The target was a Rho termination factor N-terminal domain-containing protein from Hyphomicrobiales.

Target sequence (possibly a single domain): MFRRFKRRFEYRNDDGQKVTIPRNWAGEVTEEVAALADAADATLRDRKKAAKADDGESKVKPLAKMTKDELIAEAGLRGITIDPSKTKDEIVSAIEAAASAAS

Starting nanobody (the binder; both chains numbered sequentially): QVQLVETGGGLVQPGGSLKLSCAASGSTSSIFDVGWYRQAPGKQRELVATMDIYGDTDSEDSVKGRFTISRDNAKNTVYLQMNSLKPEDTAVYYCNALSIYYPFEEYWGQGTQVTVSS

All structures and binding effects described here were computed, and experiments would be needed to confirm them.

## Asp58Pro

The Asp58Pro substitution in the binder's CDR2 was predicted to boost binding relative to the starting design. Asp58 had only grazed target Arg7 and Arg23, whereas proline rested against Arg23. Its ring may have suited the aliphatic stem of the arginine, although two neighboring interactions disappeared: binder Leu47 left target Arg8, and the backbone of binder Thr57 lost its hydrogen bond to Arg23. This mutant became the reference for subsequent comparison.

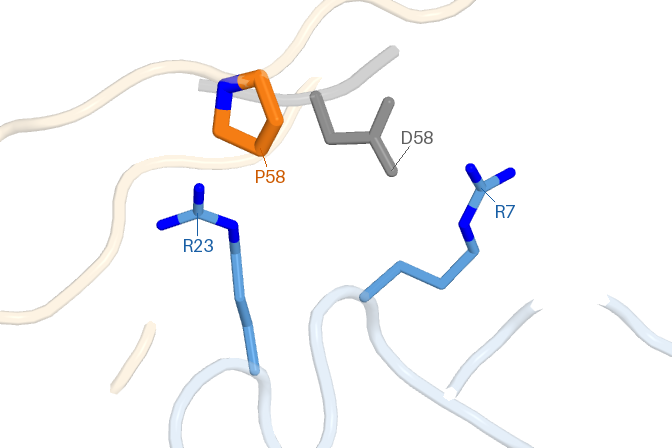
Asp58Pro beside target Arg7 and Arg23, with the old side chain in gray, the new one in orange and target residues in blue. Each close-up shows one of several predicted models, with close polar atoms joined by dashes; the text counts only contacts that most of the models share.

## Asp52Ile

Asp52Ile, also in CDR2, was expected to reduce affinity sharply. In the reference, Asp52 formed a salt bridge with target Arg23 and a hydrogen bond with target Asn24. The nonpolar isoleucine side chain can make neither, which probably explained why the mutant could not be placed reliably on the target. Asp52 was retained.

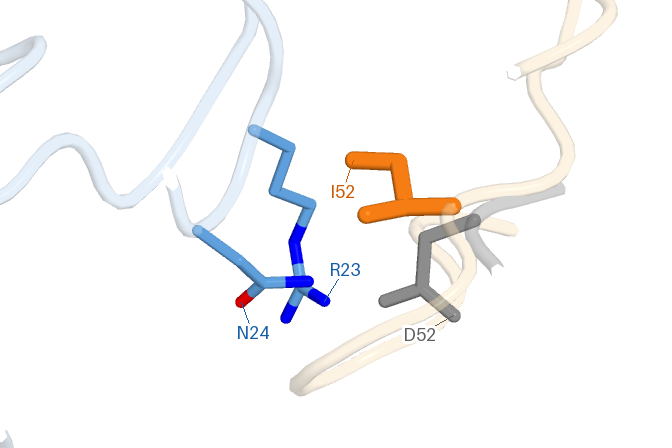
Asp52Ile laid onto the reference pose, with target Arg23 and Asn24.

## Leu98Phe

In CDR3, Leu98Phe was computed to be highly unfavorable. Leucine had nestled among target Arg8, Thr20 and Pro22, and the phenylalanine mutant had no dependable binding geometry. Both residues are hydrophobic, so the larger, flat ring may simply have fitted the space poorly. The reference was unchanged.

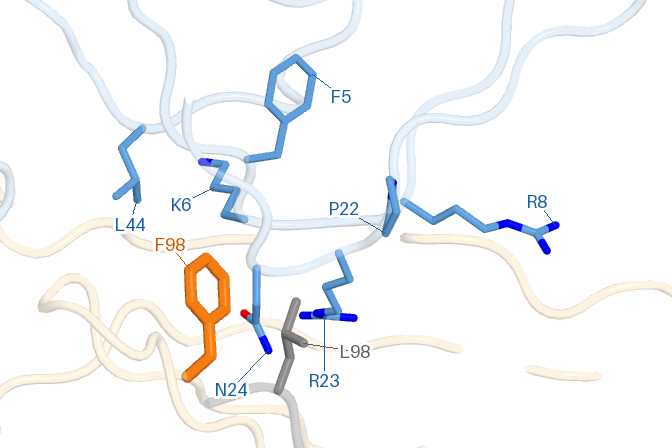
Leu98Phe among target residues including Arg8, Pro22, Arg23 and Asn24.

## Glu105Tyr

Glu105Tyr was predicted to diminish binding and was not adopted. Neither the glutamate nor the tyrosine at this CDR3 position touched the target consistently, so the contacts did not explain the result.

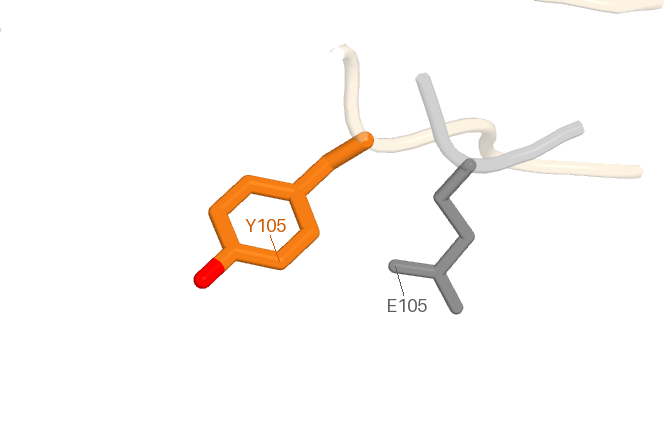
Glu105Tyr, with no target residue near enough to be drawn.

## Ser99Asn

The CDR3 substitution Ser99Asn was computed to be unfavorable. Serine and asparagine both made only marginal contact with target Pro22, and the differences lay elsewhere. Binder Ile53 gained contact with target Ala73, but binder Asp33 lost its salt bridge to target Arg8, and binder Glu106 came close to the like-charged target Glu10. These poorer charge pairings may have outweighed the added packing. Ser99 was kept.

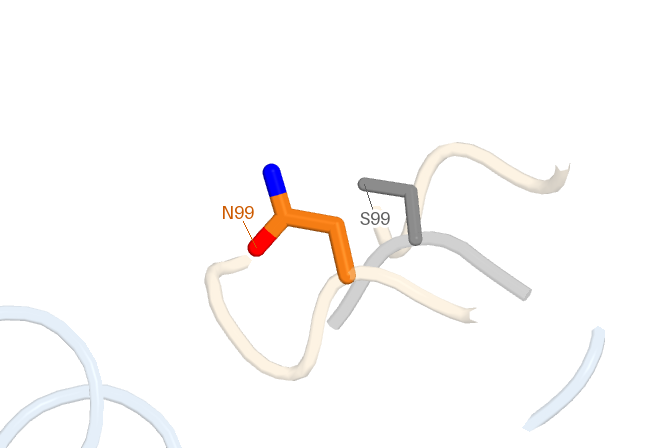
Ser99Asn, with no target residue within drawing range.

## Ile100Val

Shortening a CDR3 side chain through Ile100Val was expected to enhance affinity. Valine preserved the contacts that isoleucine had made with target Pro22, Ala73 and Leu77. Meanwhile, binder Leu47 returned to target Arg8, and binder Ile31 lost contact with Ala73. The smaller branched residue may have let the interface settle more comfortably, although the contacts gave no clear cause. The mutant, carrying Asp58Pro + Ile100Val, became the reference.

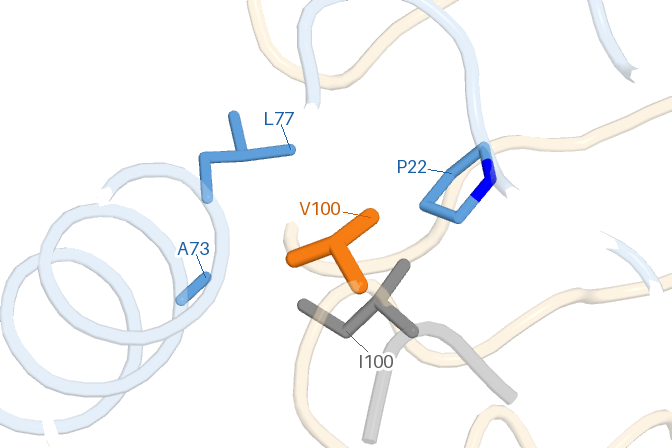
Ile100Val with target Pro22, Ala73 and Leu77.

## Tyr54Asp

Tyr54Asp in CDR2 was predicted to diminish binding greatly. The tyrosine had lain against Glu74 and Leu77 of a target helix and formed a hydrogen bond with Glu74. With aspartate, the orientation of the binder became uncertain. Removing the aromatic surface and introducing a negative charge near a glutamate were both plausible causes. The substitution was discarded.

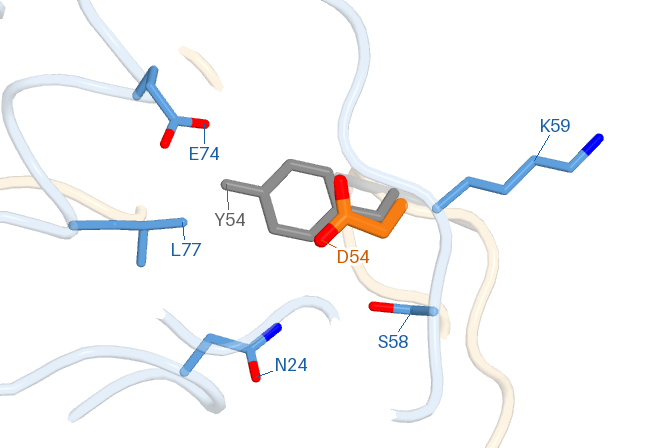
Tyr54Asp laid onto the reference pose, with target residues including Asn24, Glu74 and Leu77.

## Asp33Phe

The CDR1 substitution Asp33Phe was computed to be strongly unfavorable. Asp33 had engaged target Arg8 through both a salt bridge and a backbone hydrogen bond, and no trustworthy complex emerged for the mutant. Phenylalanine could not supply the complementary charge, and its bulk may also have disturbed the backbone interaction. Asp33 stayed in place.

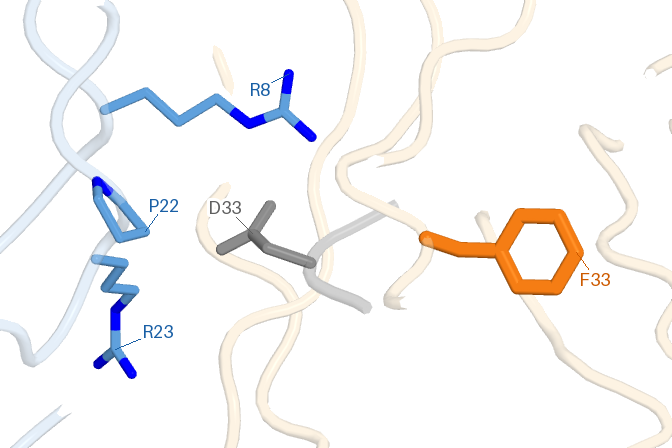
Asp33Phe superposed on the reference pose, with target Arg8, Pro22 and Arg23.

## Tyr54Glu

Tyr54Glu was expected to reduce affinity substantially. Glutamate made no persistent contact with the target, forfeiting the tyrosine's interactions with Glu74 and Leu77. The losses extended along the same helix: binder Ile31 separated from target Asp69 and Glu70, and binder Ile53 from Leu77. Because the longer acid failed as aspartate had, the likely problem was the exchange of an aromatic ring for a negative charge beside an acidic surface. Tyr54 was retained.

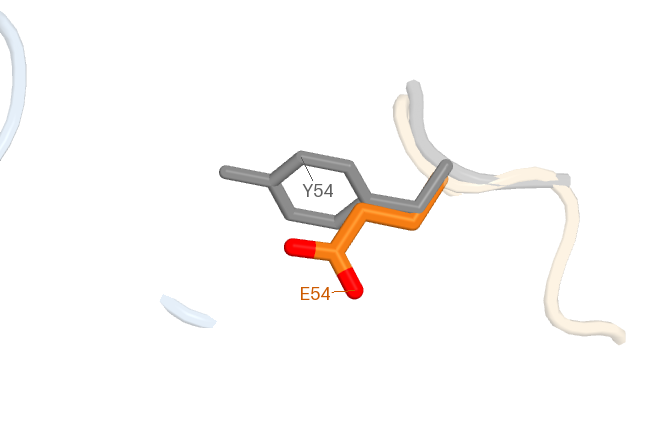
Tyr54Glu with the reference binder laid onto the mutant pose and no target residue close enough to be drawn.

## Leu98Asn

A large reduction in affinity was expected for Leu98Asn. Asparagine is close to leucine in size but polar, and the mutant lacked a well-defined binding mode. Together with the phenylalanine result, this suggested that the site formed by target Arg8, Thr20 and Pro22 needed both nonpolar character and a particular shape. Leucine was kept.

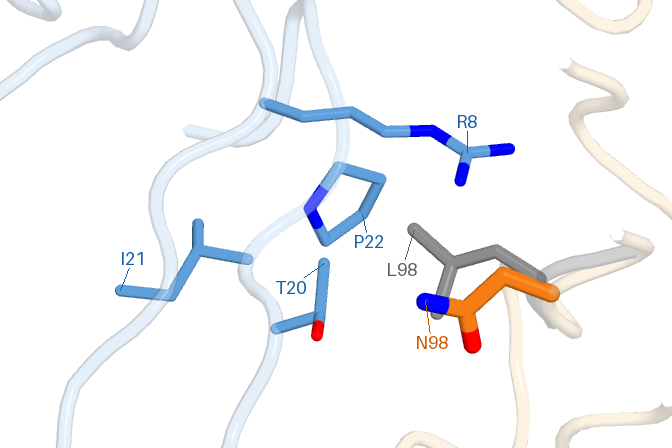
Leu98Asn laid onto the reference pose, with target Arg8, Thr20, Ile21 and Pro22.

## Asp52Trp

Asp52Trp was computed to be very unfavorable and was set aside. The mutant could not be positioned with confidence. Tryptophan removed the carboxylate that had paired with target Arg23 and Asn24, and any stacking its indole might offer the arginine apparently did not compensate.

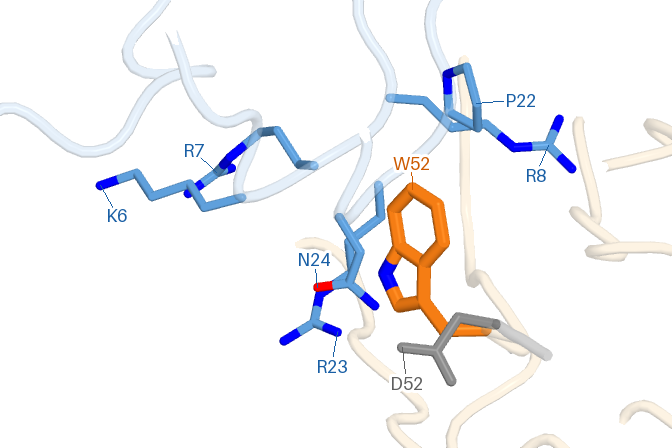
Asp52Trp superposed on the reference pose, with target residues including Arg8, Arg23 and Asn24.

## Asp52Leu

Asp52Leu was predicted to diminish binding severely. Leucine branches at the same carbon as aspartate and is far smaller than tryptophan, yet this complex was also poorly determined. That pointed to the missing polar interactions with target Arg23 and Asn24 as a likelier cause than bulk alone. The reference was unchanged.

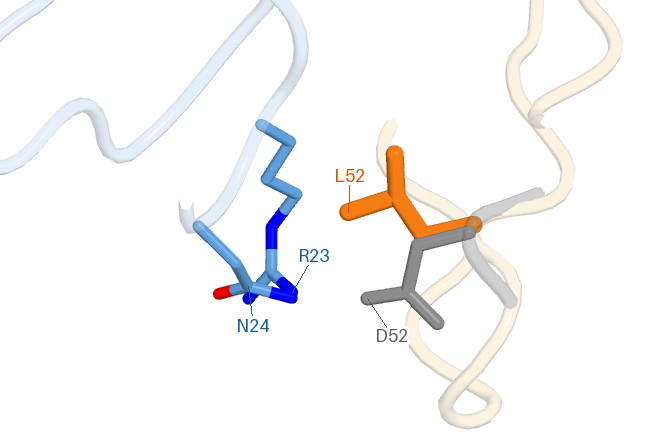
Asp52Leu laid onto the reference pose, with target Arg23 and Asn24.

## Val100Thr

Val100Thr in CDR3 was predicted to boost binding. Valine had made nonpolar contacts with target Pro22, Ala73 and Leu77. Threonine, similar in shape but bearing a hydroxyl, remained against Ala73 and Leu77 and formed a hydrogen bond to the Ala73 backbone, while its own backbone bonded to that of Leu77. It no longer lay against Pro22, which binder Asp33 now contacted. The gain probably came from engaging the backbone near the end of the target helix while preserving a compact fit. This mutant became the reference.

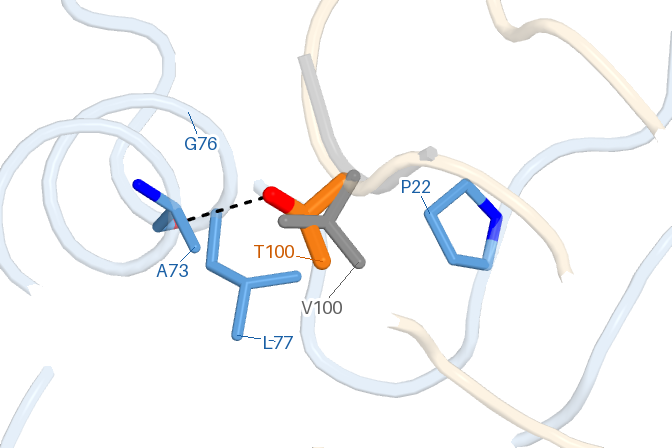
Val100Thr with target Pro22, Ala73, Gly76 and Leu77.

## Tyr101Asp

At the next CDR3 position, Tyr101Asp was expected to reduce affinity markedly. The tyrosine had covered target Ile72 and Gly76, whereas aspartate found no stable partner. Binder Tyr54 gained contact with target Asn24 and binder Thr100 with target Pro22, but binder Ile31 left target Asp69 and Glu70, and binder Asp33 left Pro22. A short, charged side chain was probably a poor match for this nonpolar patch of the helix. Tyr101 was retained.

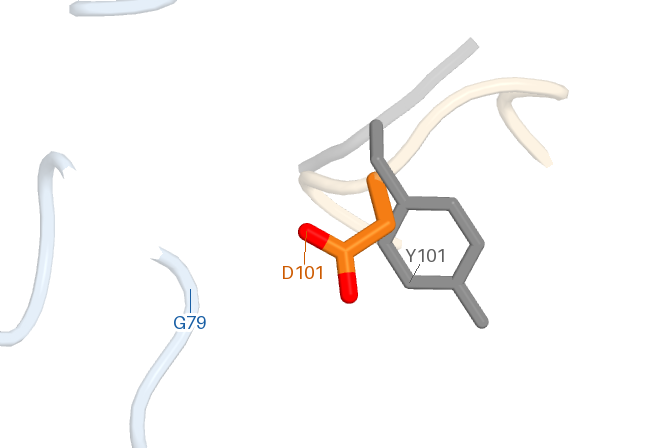
Tyr101Asp near target Gly79, with the reference binder laid onto the mutant pose.

## Ile53His

Ile53His in CDR2 was computed to be strongly unfavorable. Histidine kept the isoleucine's contacts with target Ala73 and Leu77 and added packing and a hydrogen bond with target Glu74. However, binder Thr100 lost its backbone hydrogen bond to Leu77, and binder Leu47 separated from target Arg8. The ring may have shifted the binder enough that its local gains cost more elsewhere. The mutant was not carried forward.

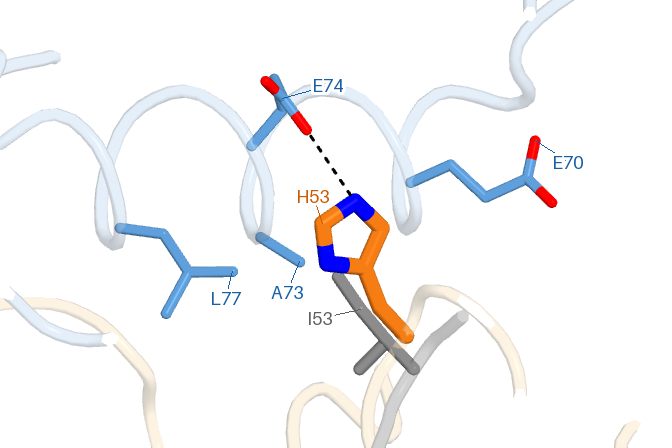
Ile53His with target Glu70, Ala73, Glu74 and Leu77.

## Val34Ile

The conservative CDR1 substitution Val34Ile was computed to be favorable. Both residues only brushed target Arg8, and the sole change elsewhere was that binder Glu106 no longer rested against target Thr20. The contacts therefore did not account for the gain, although an effect on the nanobody's internal packing was conceivable. Ile34 joined Pro58 and Thr100 in the new reference.

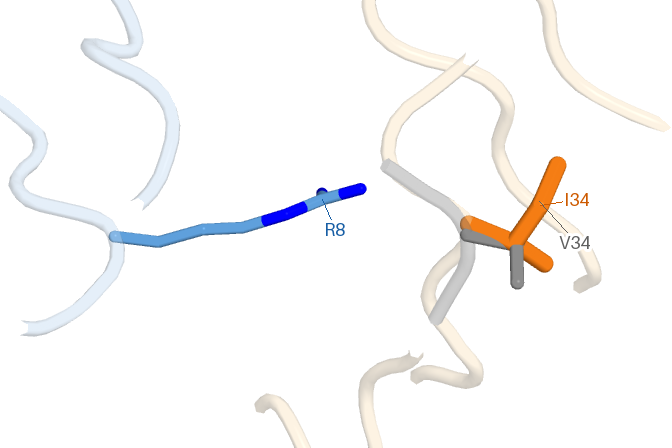
Val34Ile beside target Arg8.

## Asp52Ser

Asp52Ser was expected to reduce affinity greatly. Serine is small and can form hydrogen bonds, but it cannot reproduce the salt bridge to target Arg23, and no reliable arrangement of the complex was obtained. Isoleucine, tryptophan, leucine and serine all lacked the carboxylate, making its loss the simplest explanation for their shared outcome. Asp52 was again kept.

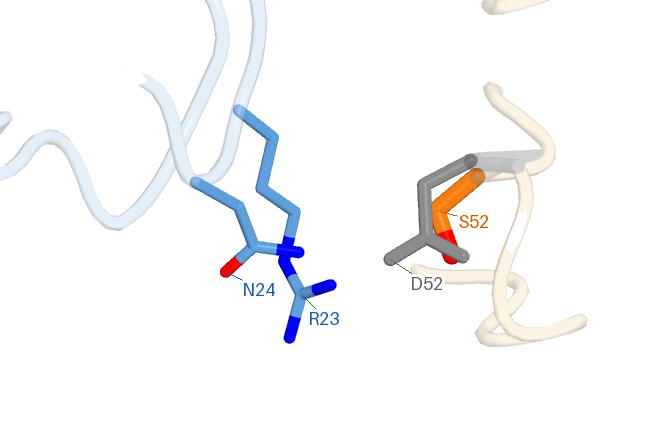
Asp52Ser superposed on the reference pose, with target Arg23 and Asn24.

## Ile53Tyr

Ile53Tyr was predicted to diminish binding considerably. Tyrosine stayed against target Leu77 but gave up the isoleucine's contact with Ala73. Binder Thr100 lost both its packing and its hydrogen bond with Ala73, and binder Tyr37 lost its hydrogen bond to target Glu10, while binder Phe104 gained contact with target Val19. As with histidine, a ring at position 53 appeared to disturb the hold of Thr100 on the helix. The reference was unchanged.

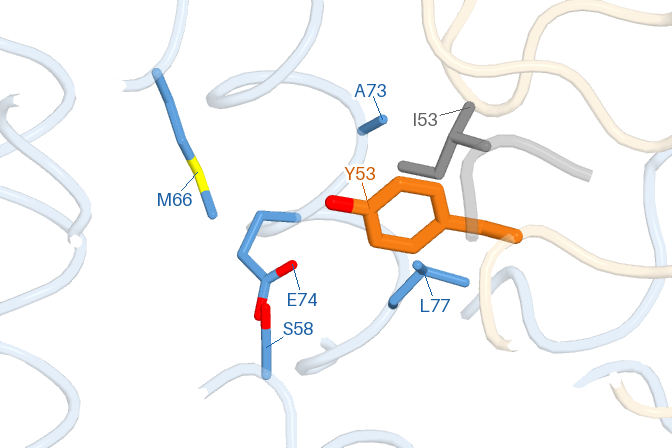
Ile53Tyr with target residues including Ala73, Glu74 and Leu77.

## Leu98Tyr

Leu98Tyr was computed to be highly unfavorable and was not adopted. The mutant's placement on the target was uncertain, as it had been with phenylalanine and asparagine. Neither an aromatic ring nor a polar amide thus seemed able to replace the branched aliphatic fit of leucine against target Arg8, Thr20 and Pro22.

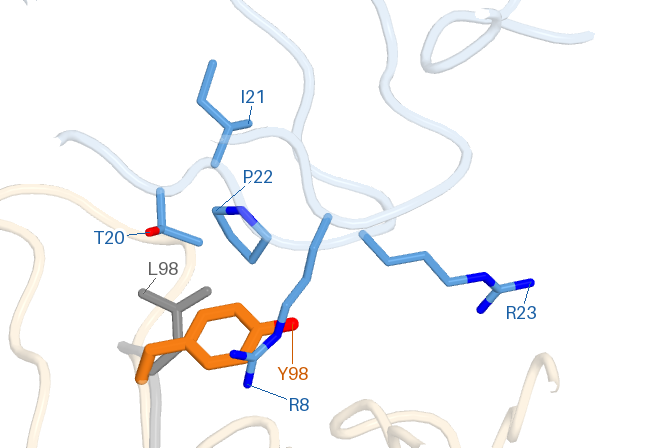
Leu98Tyr laid onto the reference pose, with target residues including Arg8, Thr20 and Pro22.

## Final design and target preferences

The best design carried Val34Ile + Asp58Pro + Ile100Thr. It was predicted to bind far better than the starting nanobody, with a confidently modelled interface.

Final sequence: QVQLVETGGGLVQPGGSLKLSCAASGSTSSIFDIGWYRQAPGKQRELVATMDIYGDTPSEDSVKGRFTISRDNAKNTVYLQMNSLKPEDTAVYYCNALSTYYPFEEYWGQGTQVTVSS

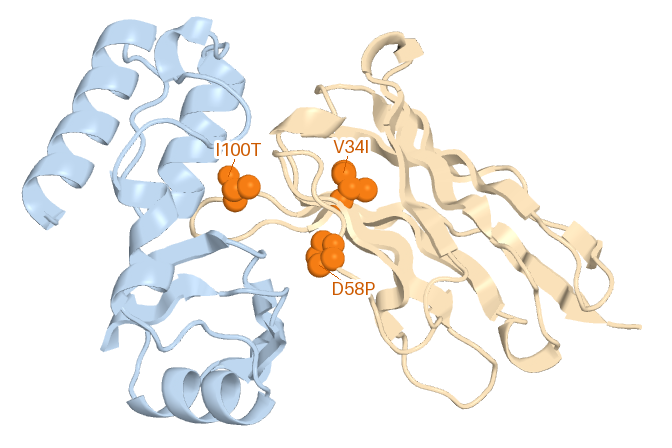
The whole final complex, with the target in pale blue, the binder in pale orange and side chains that differ from the start as orange spheres.

On the target's strands and loops, the predictions favored aspartate at binder positions 33 and 52, paired with target Arg8 and Arg23 respectively. They also favored leucine at 98, against target Arg8, Thr20 and Pro22, and proline at 58, against Arg23. Binder Tyr37, Leu47, Thr50 and Asn96 further surrounded Arg8, while binder Phe104 covered target Thr20, Ile21, Pro22 and Trp25, and binder Glu106 paired with target Lys18. These supporting residues were not varied, so their importance was inferred from contacts alone.

Along the target helix, the predictions favored compact branched residues beside Ala73 and Leu77: isoleucine at binder position 53 and threonine at 100, where hydrogen bonds to the target backbone were available. Tyrosines at binder positions 54 and 101 covered the adjoining helical surface, and the unvaried Ile31 lay against target Asp69 and Glu70. At the margins, Ile34, Ser99 and Glu105 were preferred to the alternatives examined, for less evident reasons. The predictions argued against removing the negative charge at 33 or 52, placing acids at 54 or 101, introducing aromatic rings at 53 or 98, and making position 98 polar.